# Designing an antibody Fv against an ankyrin

The target, an ankyrin from Gammaproteobacteria: MSIKNLPADYLLAAQQGDIDKVKTCLALGVDINTCDRQGKTAITLASLYQQYACVQALIDAGADINKQDHTCLNPFLISCLNDDLTLLRIILPAKPDLNCVTRFWRCRPDACL

The starting antibody Fv: VH: QVQLVQSGAEVKKPGSSVKVSCKASGGSIRDYVISWVRQAPGQGLEWMGWIVPIYGKTNYAQKFQGRVIITADESSNTAYMELNSLKSEDTAVYYCAKFKLIEFGGRIIIYASRSTIWGQGTMVTVSS VL: DIVLTQTPLSLPVSLGDQASISCRSSQSVLDIFGPDNLHWYLQKPGQSPKLLIYKAVLRASGVPDRFSGSGSGTDFTLKISRVEAEDLGVYFCSQISKDNIMTFGAGTKLELK

Here is the predicted structure of the unmutated complex.
Amino acid sequence: MSIKNLPADYLLAAQQGDIDKVKTCLALGVDINTCDRQGKTAITLASLYQQYACVQALIDAGADINKQDHTCLNPFLISCLNDDLTLLRIILPAKPDLNCVTRFWRCRPDACL
Amino acid sequence: QVQLVQSGAEVKKPGSSVKVSCKASGGSIRDYVISWVRQAPGQGLEWMGWIVPIYGKTNYAQKFQGRVIITADESSNTAYMELNSLKSEDTAVYYCAKFKLIEFGGRIIIYASRSTIWGQGTMVTVSS
Amino acid sequence: DIVLTQTPLSLPVSLGDQASISCRSSQSVLDIFGPDNLHWYLQKPGQSPKLLIYKAVLRASGVPDRFSGSGSGTDFTLKISRVEAEDLGVYFCSQISKDNIMTFGAGTKLELK
């Protein structure tokens, strides 16, 4: 793992559900809310890829569950998109901002593609 | 939770038409996309078209354009597929399937999701 | 239309074997939300298709964890870590394009040697 690629390694680890590597990247100082070119944070990637233990670990580490990517998705909206009740049960105790539904409907996906 | 129950098997002569029904239970078809897919004996799956009942919007695979009519009746919670000018090559099992409907950025987007389910299939045999 | 090419078309196995099935798409099946919009179905003899994997990597409800999906872009793989008798049947990959046009692979028959 290269320090130059720390944010990319962190985001890939979250996508893959590699909790040990996620924790290592955080300990090395990666911004927990760093995002990829599409605006996806680690917790959003973990949510999309159903890495539930990683989602919980990121919540426990203080990740911003409300930040929306360039298609206006966050973990709450992903639970709706995928009909994923398991994800919903994990994120609801963290009290997500439900006003995101209004912002999602006004989102312009053309600008992200 | 949602179930799709299709009408029974049919035997048809060449040149005739068939209309297969697909009744939803446990939820309203208004909220879904209903897609029609057929499978000839021993062959793969072939998409025919879909309907978005809330908008009455349809789309047909080019192969079936002009021969297929897909409709929905919200009061009976039933979708229909009618295939006209039947040929022996149309002998197949016909499936309806439910897909998730998303509106995003003024576009309709159709997804497979955890809630995707298929009807039991309807055998249509075309023989002289 | 996006063409999906499956290999192999027939896969003879013994119970307990690992099995691997490939699906290659003629164009990228990238989804605006992510992950890739490629799906796997199992059709057992005399039954309708049942969704196993959606969005390339996500298991549908009730699907055992011996099934896994991987790949991105145009190259996708379904793996079964230990084949059981209930896994026998025909596996199809499928996609729904950005124009909402559906296509299917030709199928892979998983059968006993």
């Amino acid at each position: 793992m290269s320090i130059k690629n720390l944010p990319a390694d962190y985001l890939l680890a979250a996508q893959q559900g590699d909790i040990d590597k996620v924790k290592t990247c955080l300990a090395l100082g990666v911004d927990i809310n760093t995002c990829d070119r599409q605006g996806k944070t680690a917790i959003t990637l973990a949510s999309l890829y159903q890495q539930y233990a990683c989602v919980q670990a990121l919540i426990d580490a203080g990740a911003d569950i409300n930040k929306q990517d360039h298609t206006c998705l966050n973990p709450f909206l992903i639970s709706c998109l995928n009909d994923d009740l398991t994800l919903l049960r994990i994120i609801l105790p963290a009290k997500p901002d439900l006003n995101c539904v209004t912002r999602f409907w006004r989102c312009r996906p053309d600008a992200c593609l | 939770q949602v179930q799709l129950v299709q009408s029974g098997a049919e035997v048809k002569k060449p040149g005739s038409s068939v209309k297969v029904s697909c009744k939803a239970s446990g939820g309203s078809i208004r909220d879904y996309v209903i897609s029609w897919v057929r499978q000839a004996p021993g062959q793969g799956l072939e998409w025919m078209g879909w309907i978005v009942p809330i908008y009455g919007k349809t789309n047909y695979a080019q192969k079936f354009q002009g021969r297929v009519i897909i409709t929905a009746d919200e009061s009976s919670n039933t979708a229909y597929m009618e295939l006209n000018s039947l040929k022996s090559e149309d002998t197949a099992v016909y499936y309806c399937a439910k897909f998730k409907l998303i509106e995003f950025g003024g576009r309709i987007i159709i997804y497979a999701s955890r809630s995707t389910i298929w009807g039991q299939g309807t055998m249509v045999t075309v023989s002289s | 239309d996006i063409v999906l090419t499956q290999t192999p078309l027939s896969l003879p196995v013994s119970l307990g074997d690992q099995a691997s099935i490939s699906c290659r798409s003629s164009q990228s099946v990238l989804d605006i939300f992510g992950p890739d919009n490629l799906h796997w179905y199992l059709q057992k003899p005399g039954q309708s298709p049942k969704l196993l994997i959606y969005k390339a990597v996500l298991r549908a409800s009730g699907v055992p964890d011996r099934f896994s999906g991987s790949g991105s872009g145009t190259d996708f793989t379904l793996k079964i870590s230990r084949v059981e008798a209930e896994d026998l049947g025909v596996y199809f990959c499928s996609q729904i394009s950005k124009d909402n046009i559906m296509t299917f692979g030709a199928g892979t028959k998983l059968e006993l040697k």

The site combined helical residues of the target (L48, Y49, C80, L81 and N82) with loop residues, including K40, Q50, T71, L73, D83, F104 and W105. The antibody met it mainly through CDR-H3, CDR-L1 and CDR-L2.

Binder residues are marked HC (heavy chain) or LC (light chain), and unmarked residues belong to the target. Numbering is sequential along each chain and follows no antibody scheme. Each round mutated the running best, initially the starting Fv. All structures and binding effects described here were computed, not measured.

## 1. LC F33→Y

Applied to the running best, LC F33→Y was predicted to strongly disfavor binding. In CDR-L1, the phenylalanine had rested against T71, L73, L81 and F104, while its backbone hydrogen-bonded to K40. Tyrosine kept only the T71 contact, and HC F104 also lost touch with C107.

Tyrosine adds just a hydroxyl, but that group needs room and a polar partner. This largely hydrophobic patch probably offered neither, so phenylalanine stayed.

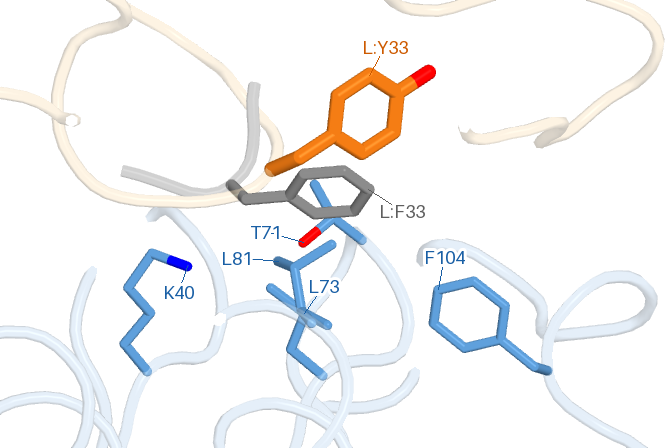
LC F33→Y near K40, T71, L73, L81 and F104, with the old side chain gray, the new one orange and target residues blue. Here and below, any dashes link polar atoms that lie close in one sampled model; a bond that most other predictions lack is treated as absent in the text.

## 2. HC R114→N

Between the running best and the HC R114→N variant, the better predicted binder was the variant. The CDR-H3 arginine had lain against D83 and D84 without forming a salt bridge to either. Asparagine stayed against D83, hydrogen-bonded to its backbone and made a backbone-to-backbone hydrogen bond with N82. In CDR-L2, the backbone of LC R59 gained a hydrogen bond to Q50.

A positive charge beside acidic residues is not automatically useful, and a shorter side chain may have let the loop settle more comfortably. The mutation was carried forward.

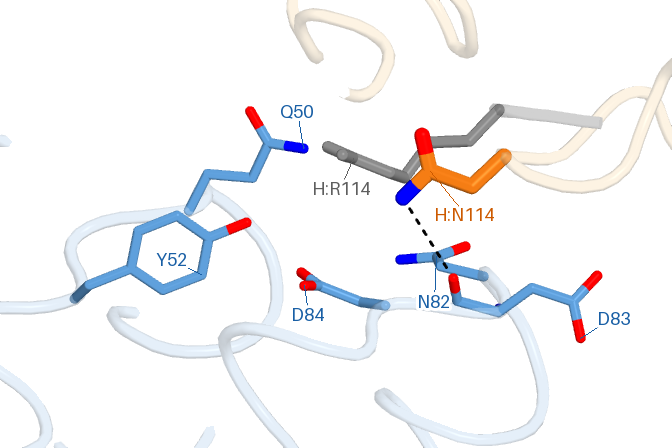
HC R114→N with Q50, Y52, N82, D83 and D84.

## 3. HC E103→F + LC K55→W

In a word, the prediction for HC E103→F + LC K55→W was worse, and by a wide margin. The CDR-H3 glutamate had leaned on W105, and the CDR-L2 lysine had hydrogen-bonded to N82. The variant could not be placed reliably on the target, so its contacts were unknown.

Both mutations traded flexible, charged side chains for bulky rings that may not have fitted. Neither could be blamed individually, and both were dropped.

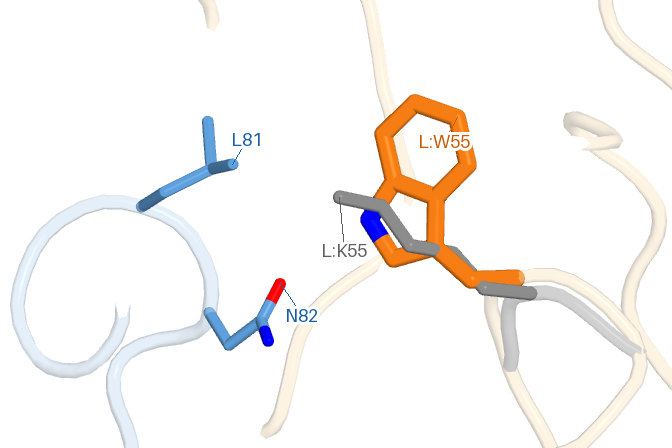
LC K55→W beside L81 and N82, with the variant superimposed on the earlier design's pose.

## 4. LC L58→N

LC L58→N was computed to leave binding about the same. The CDR-L2 leucine had sat against Y49 and Q50. Asparagine gave up both contacts and instead hydrogen-bonded to the backbone of L48.

The new polar interaction plausibly paid for the lost packing, showing how different chemistry can reach a similar result. With nothing gained overall, leucine remained.

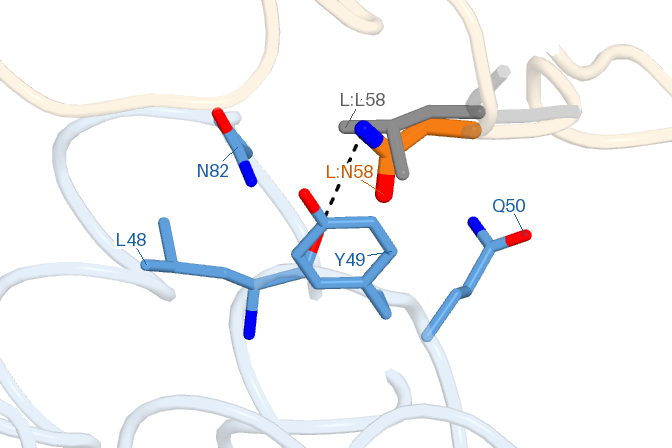
LC L58→N among L48, Y49, Q50 and N82.

## 5. LC P35→M

Compared with the running best, the LC P35→M variant was expected to bind better. By this stage the CDR-L1 proline touched both L48 and Y49, as did the methionine that replaced it. Its long, flexible side chain may have fitted that hydrophobic surface more closely.

The heavy chain's contacts shifted too. HC K100 stopped packing against L81 and D83 but gained a hydrogen bond to the L81 backbone. HC Y111 gained one to N82, while HC N114 lost its backbone bond with that residue. The benefit may therefore have been spread across the interface. This variant became the running best.

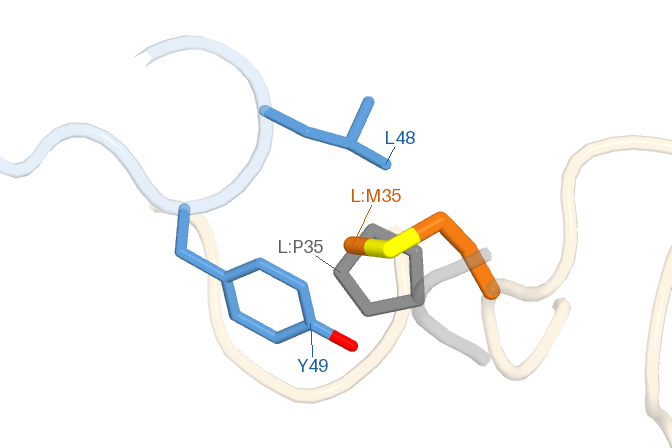
LC P35→M against L48 and Y49.

## 6. LC R59→K

The one-word forecast for LC R59→K was neutral. Arginine and lysine both hydrogen-bonded to Q50 through their own backbone. Keeping the positive charge and that main-chain interaction apparently left the target little to distinguish. The running best kept arginine.

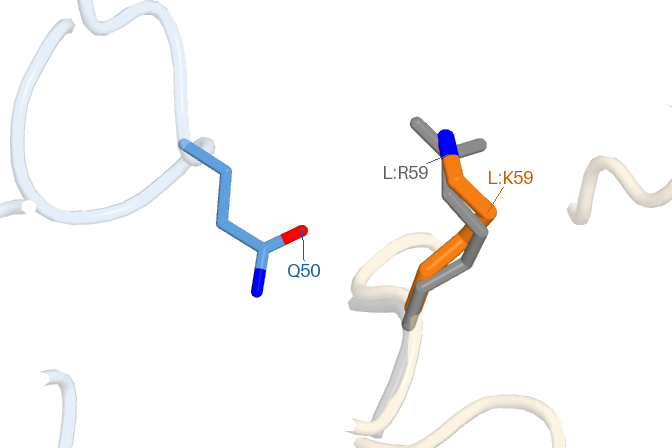
LC R59→K next to Q50.

## 7. LC M35→I

Introducing LC M35→I was predicted to weaken binding greatly. Isoleucine reached L48 but lost Y49. The hydrogen bonds from HC K100 to the L81 backbone, HC Y111 to N82 and LC R59 to Q50 also disappeared. Renewed packing of HC K100 against L81 and D83, and a bond from LC Y54 to Q50, did not compensate.

Hydrophobicity alone was evidently insufficient. Proline and methionine had both reached Y49, whereas isoleucine, which branches at its β-carbon, seemed to have the wrong shape. Methionine was retained.

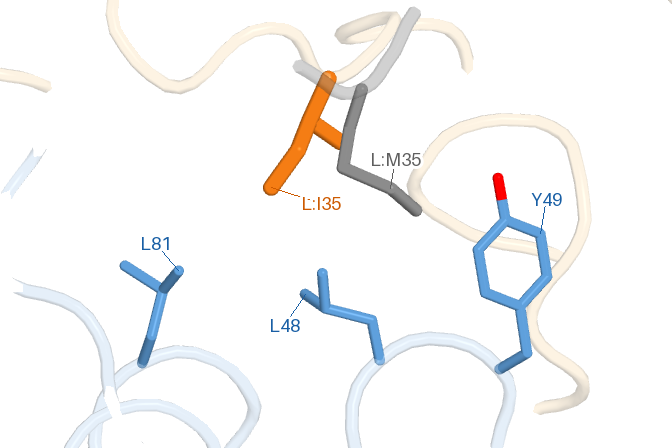
LC M35→I with L48, Y49 and L81.

## 8. LC L58→I

Of the running best and the LC L58→I variant, the running best was the stronger predicted binder. Leucine had covered Y49 and Q50, but isoleucine touched only Q50.

Moving the branch closer to the backbone likely pulled the side chain away from the tyrosine ring. Unlike asparagine in round 4, isoleucine had no side-chain hydrogen bond to offer in exchange. The mutation was discarded.

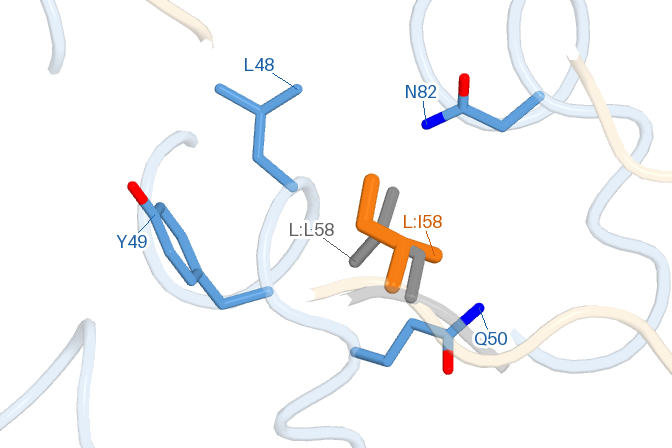
LC L58→I near L48, Y49, Q50 and N82.

## 9. HC N114→I

Summed up in a word, the modelled effect of HC N114→I was neutral. Asparagine had hydrogen-bonded to the D83 backbone, whereas isoleucine simply rested against D83.

This refined the lesson of round 2. Since a nonpolar residue did about as well, the earlier gain may have owed more to removing the long, charged arginine than to any particular bond made by asparagine. The running best was unchanged.

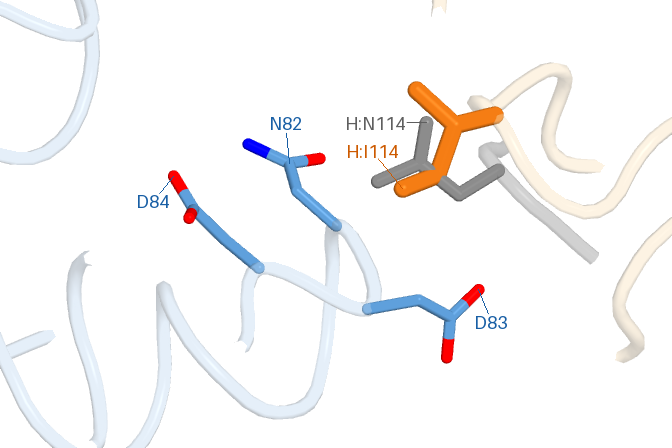
HC N114→I beside N82, D83 and D84.

## 10. LC L58→T

In the running best, LC L58→T sharply reduced predicted binding. Threonine, like isoleucine, kept Q50 and lost Y49. It also failed to make asparagine's hydrogen bond to the L48 backbone.

Both β-branched replacements thus gave up the tyrosine contact without compensation. Threonine's smaller nonpolar surface may explain its larger penalty, although the contacts alone did not separate the two. Leucine stayed in place.

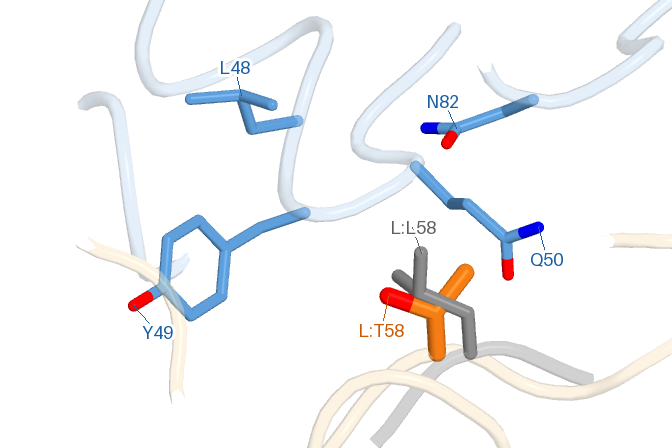
LC L58→T with L48, Y49, Q50 and N82.

## 11. HC K100→N + LC Y54→I

Set against the HC K100→N + LC Y54→I variant, the running best was expected to bind far better. The CDR-H3 lysine had formed a salt bridge with D83 and hydrogen bonds to the backbones of C80 and L81. Asparagine managed only a hydrogen bond to D83. The framework tyrosine had lain against N82 and bonded to its backbone, while isoleucine made no lasting contact. HC Y111 switched its hydrogen bond from N82 to the L81 backbone.

Lysine's reach and charge suit a cluster of backbone carbonyls beside a carboxylate, so its loss was plausibly costly. The tyrosine's interactions vanished at the same time, however, and the penalty could not be divided between them. Neither mutation was kept.

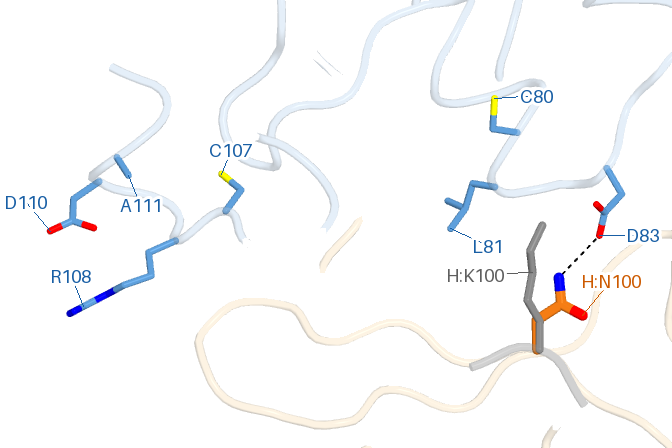
HC K100→N near C80, L81, D83 and C107.

## 12. HC I102→V + LC R59→K

For HC I102→V + LC R59→K, the computed verdict was neutral. In CDR-H3, isoleucine had touched L81 and C107, and valine touched L81 and W105. LC K59 preserved the backbone bond to Q50. Elsewhere, HC D31 came against R108 and HC F104 against C72.

Because LC R59→K alone had been neutral, the smaller valine appeared to be tolerated, perhaps because it still covered L81. The pair was not carried forward.

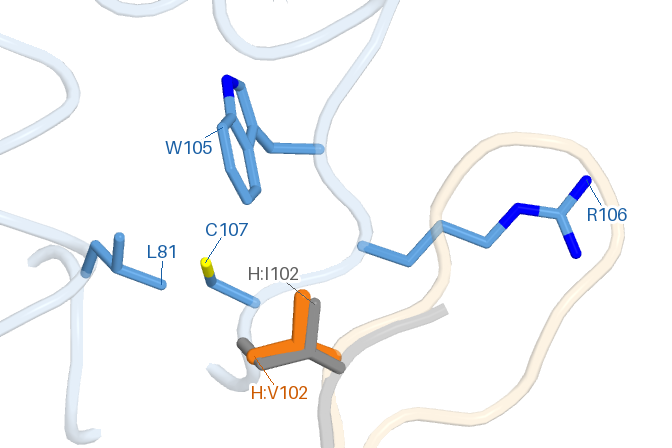
HC I102→V among L81, W105, R106 and C107.

## 13. HC S113→D

Applied to the running best, HC S113→D was predicted to disfavor binding. The CDR-H3 serine had contacted N82 and hydrogen-bonded to D83. Aspartate kept only the N82 contact. D83 also lost its salt bridge with HC K100 and its hydrogen bond with HC S115.

Replacing a hydrogen-bond donor with a negative charge probably repelled D83 and disturbed the surrounding network. Serine was retained.

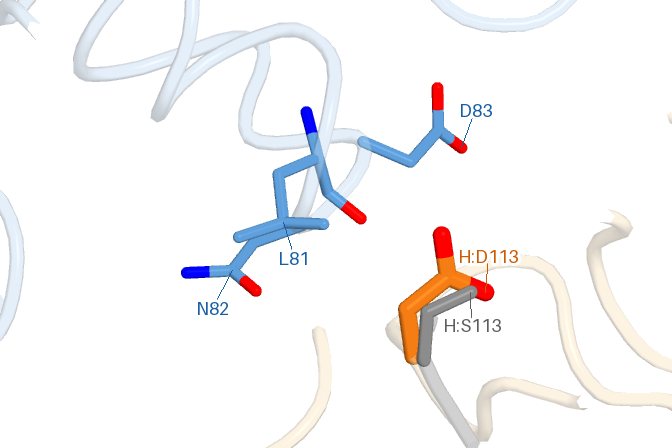
HC S113→D beside L81, N82 and D83.

## 14. HC A112→T + LC R59→K

Between the running best and the HC A112→T + LC R59→K variant, the better predicted binder was the variant. Neither alanine nor threonine at this CDR-H3 position made sustained contact with the target, and LC K59 kept the backbone bond to Q50. Nearby, HC N114 regained its backbone-to-backbone bond with N82.

LC R59→K alone had been neutral on the same running best, which pointed to the threonine or to the combination. Threonine may have acted indirectly by shaping the loop, though the contacts did not establish this. Both mutations were kept.

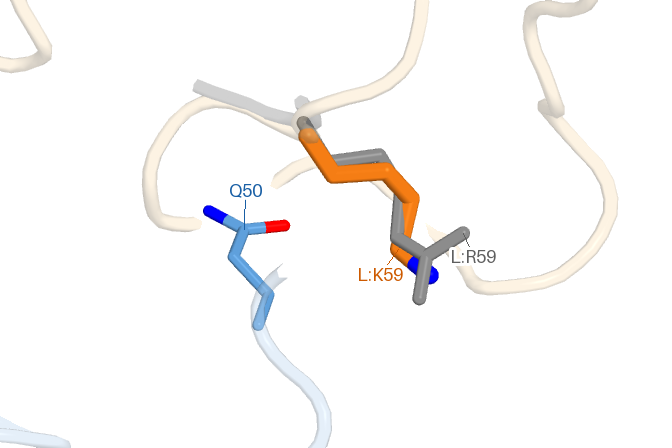
LC R59→K alongside Q50.

## The final design

The best design overall came from round 14. It carried HC A112→T + HC R114→N + LC P35→M + LC R59→K and was predicted to bind far better than the starting Fv.

Its sequence: VH: QVQLVQSGAEVKKPGSSVKVSCKASGGSIRDYVISWVRQAPGQGLEWMGWIVPIYGKTNYAQKFQGRVIITADESSNTAYMELNSLKSEDTAVYYCAKFKLIEFGGRIIIYTSNSTIWGQGTMVTVSS VL: DIVLTQTPLSLPVSLGDQASISCRSSQSVLDIFGMDNLHWYLQKPGQSPKLLIYKAVLKASGVPDRFSGSGSGTDFTLKISRVEAEDLGVYFCSQISKDNIMTFGAGTKLELK

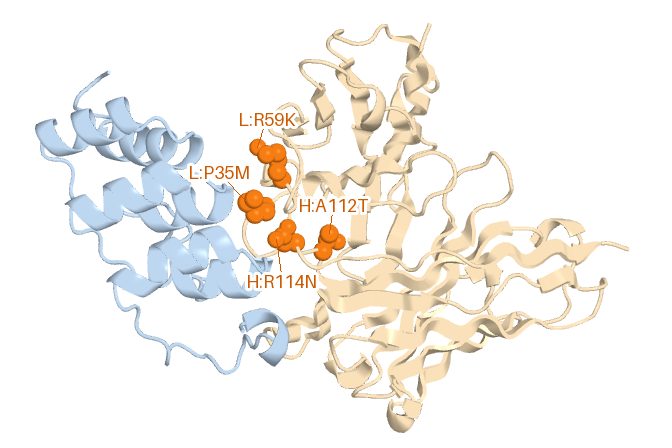
The final complex, with the target pale blue, the binder pale orange and side chains that differ from the start as orange spheres.

## What the predictions favored

Around C80, L81, N82 and D83, the predictions favored a polar network: a long cation at HC K100, small hydroxyl donors at HC S113 and HC S115, and tyrosines at HC Y111 and LC Y54 against N82. Some of this rested on contacts alone, since HC Y111 and HC S115 were never mutated, and HC K100 and LC Y54 only together. At HC 114, asparagine or isoleucine served well, and threonine at HC 112 probably helped indirectly.

The patch formed by T71, L73, L81 and W105 suited nonpolar side chains: phenylalanine at LC 33, joined by HC F104 and isoleucine or valine at HC 102. The L48, Y49 and Q50 surface favored methionine at LC 35 and leucine at LC 58, where a hydrogen-bonding asparagine was also tolerated. Arginine and lysine were interchangeable on their own at LC 59.

The predictions argued against a ring hydroxyl at LC 33, β-branched residues at LC 35 or LC 58, a negative charge at HC 113 beside D83, and bulky aromatics introduced together at HC 103 and LC 55.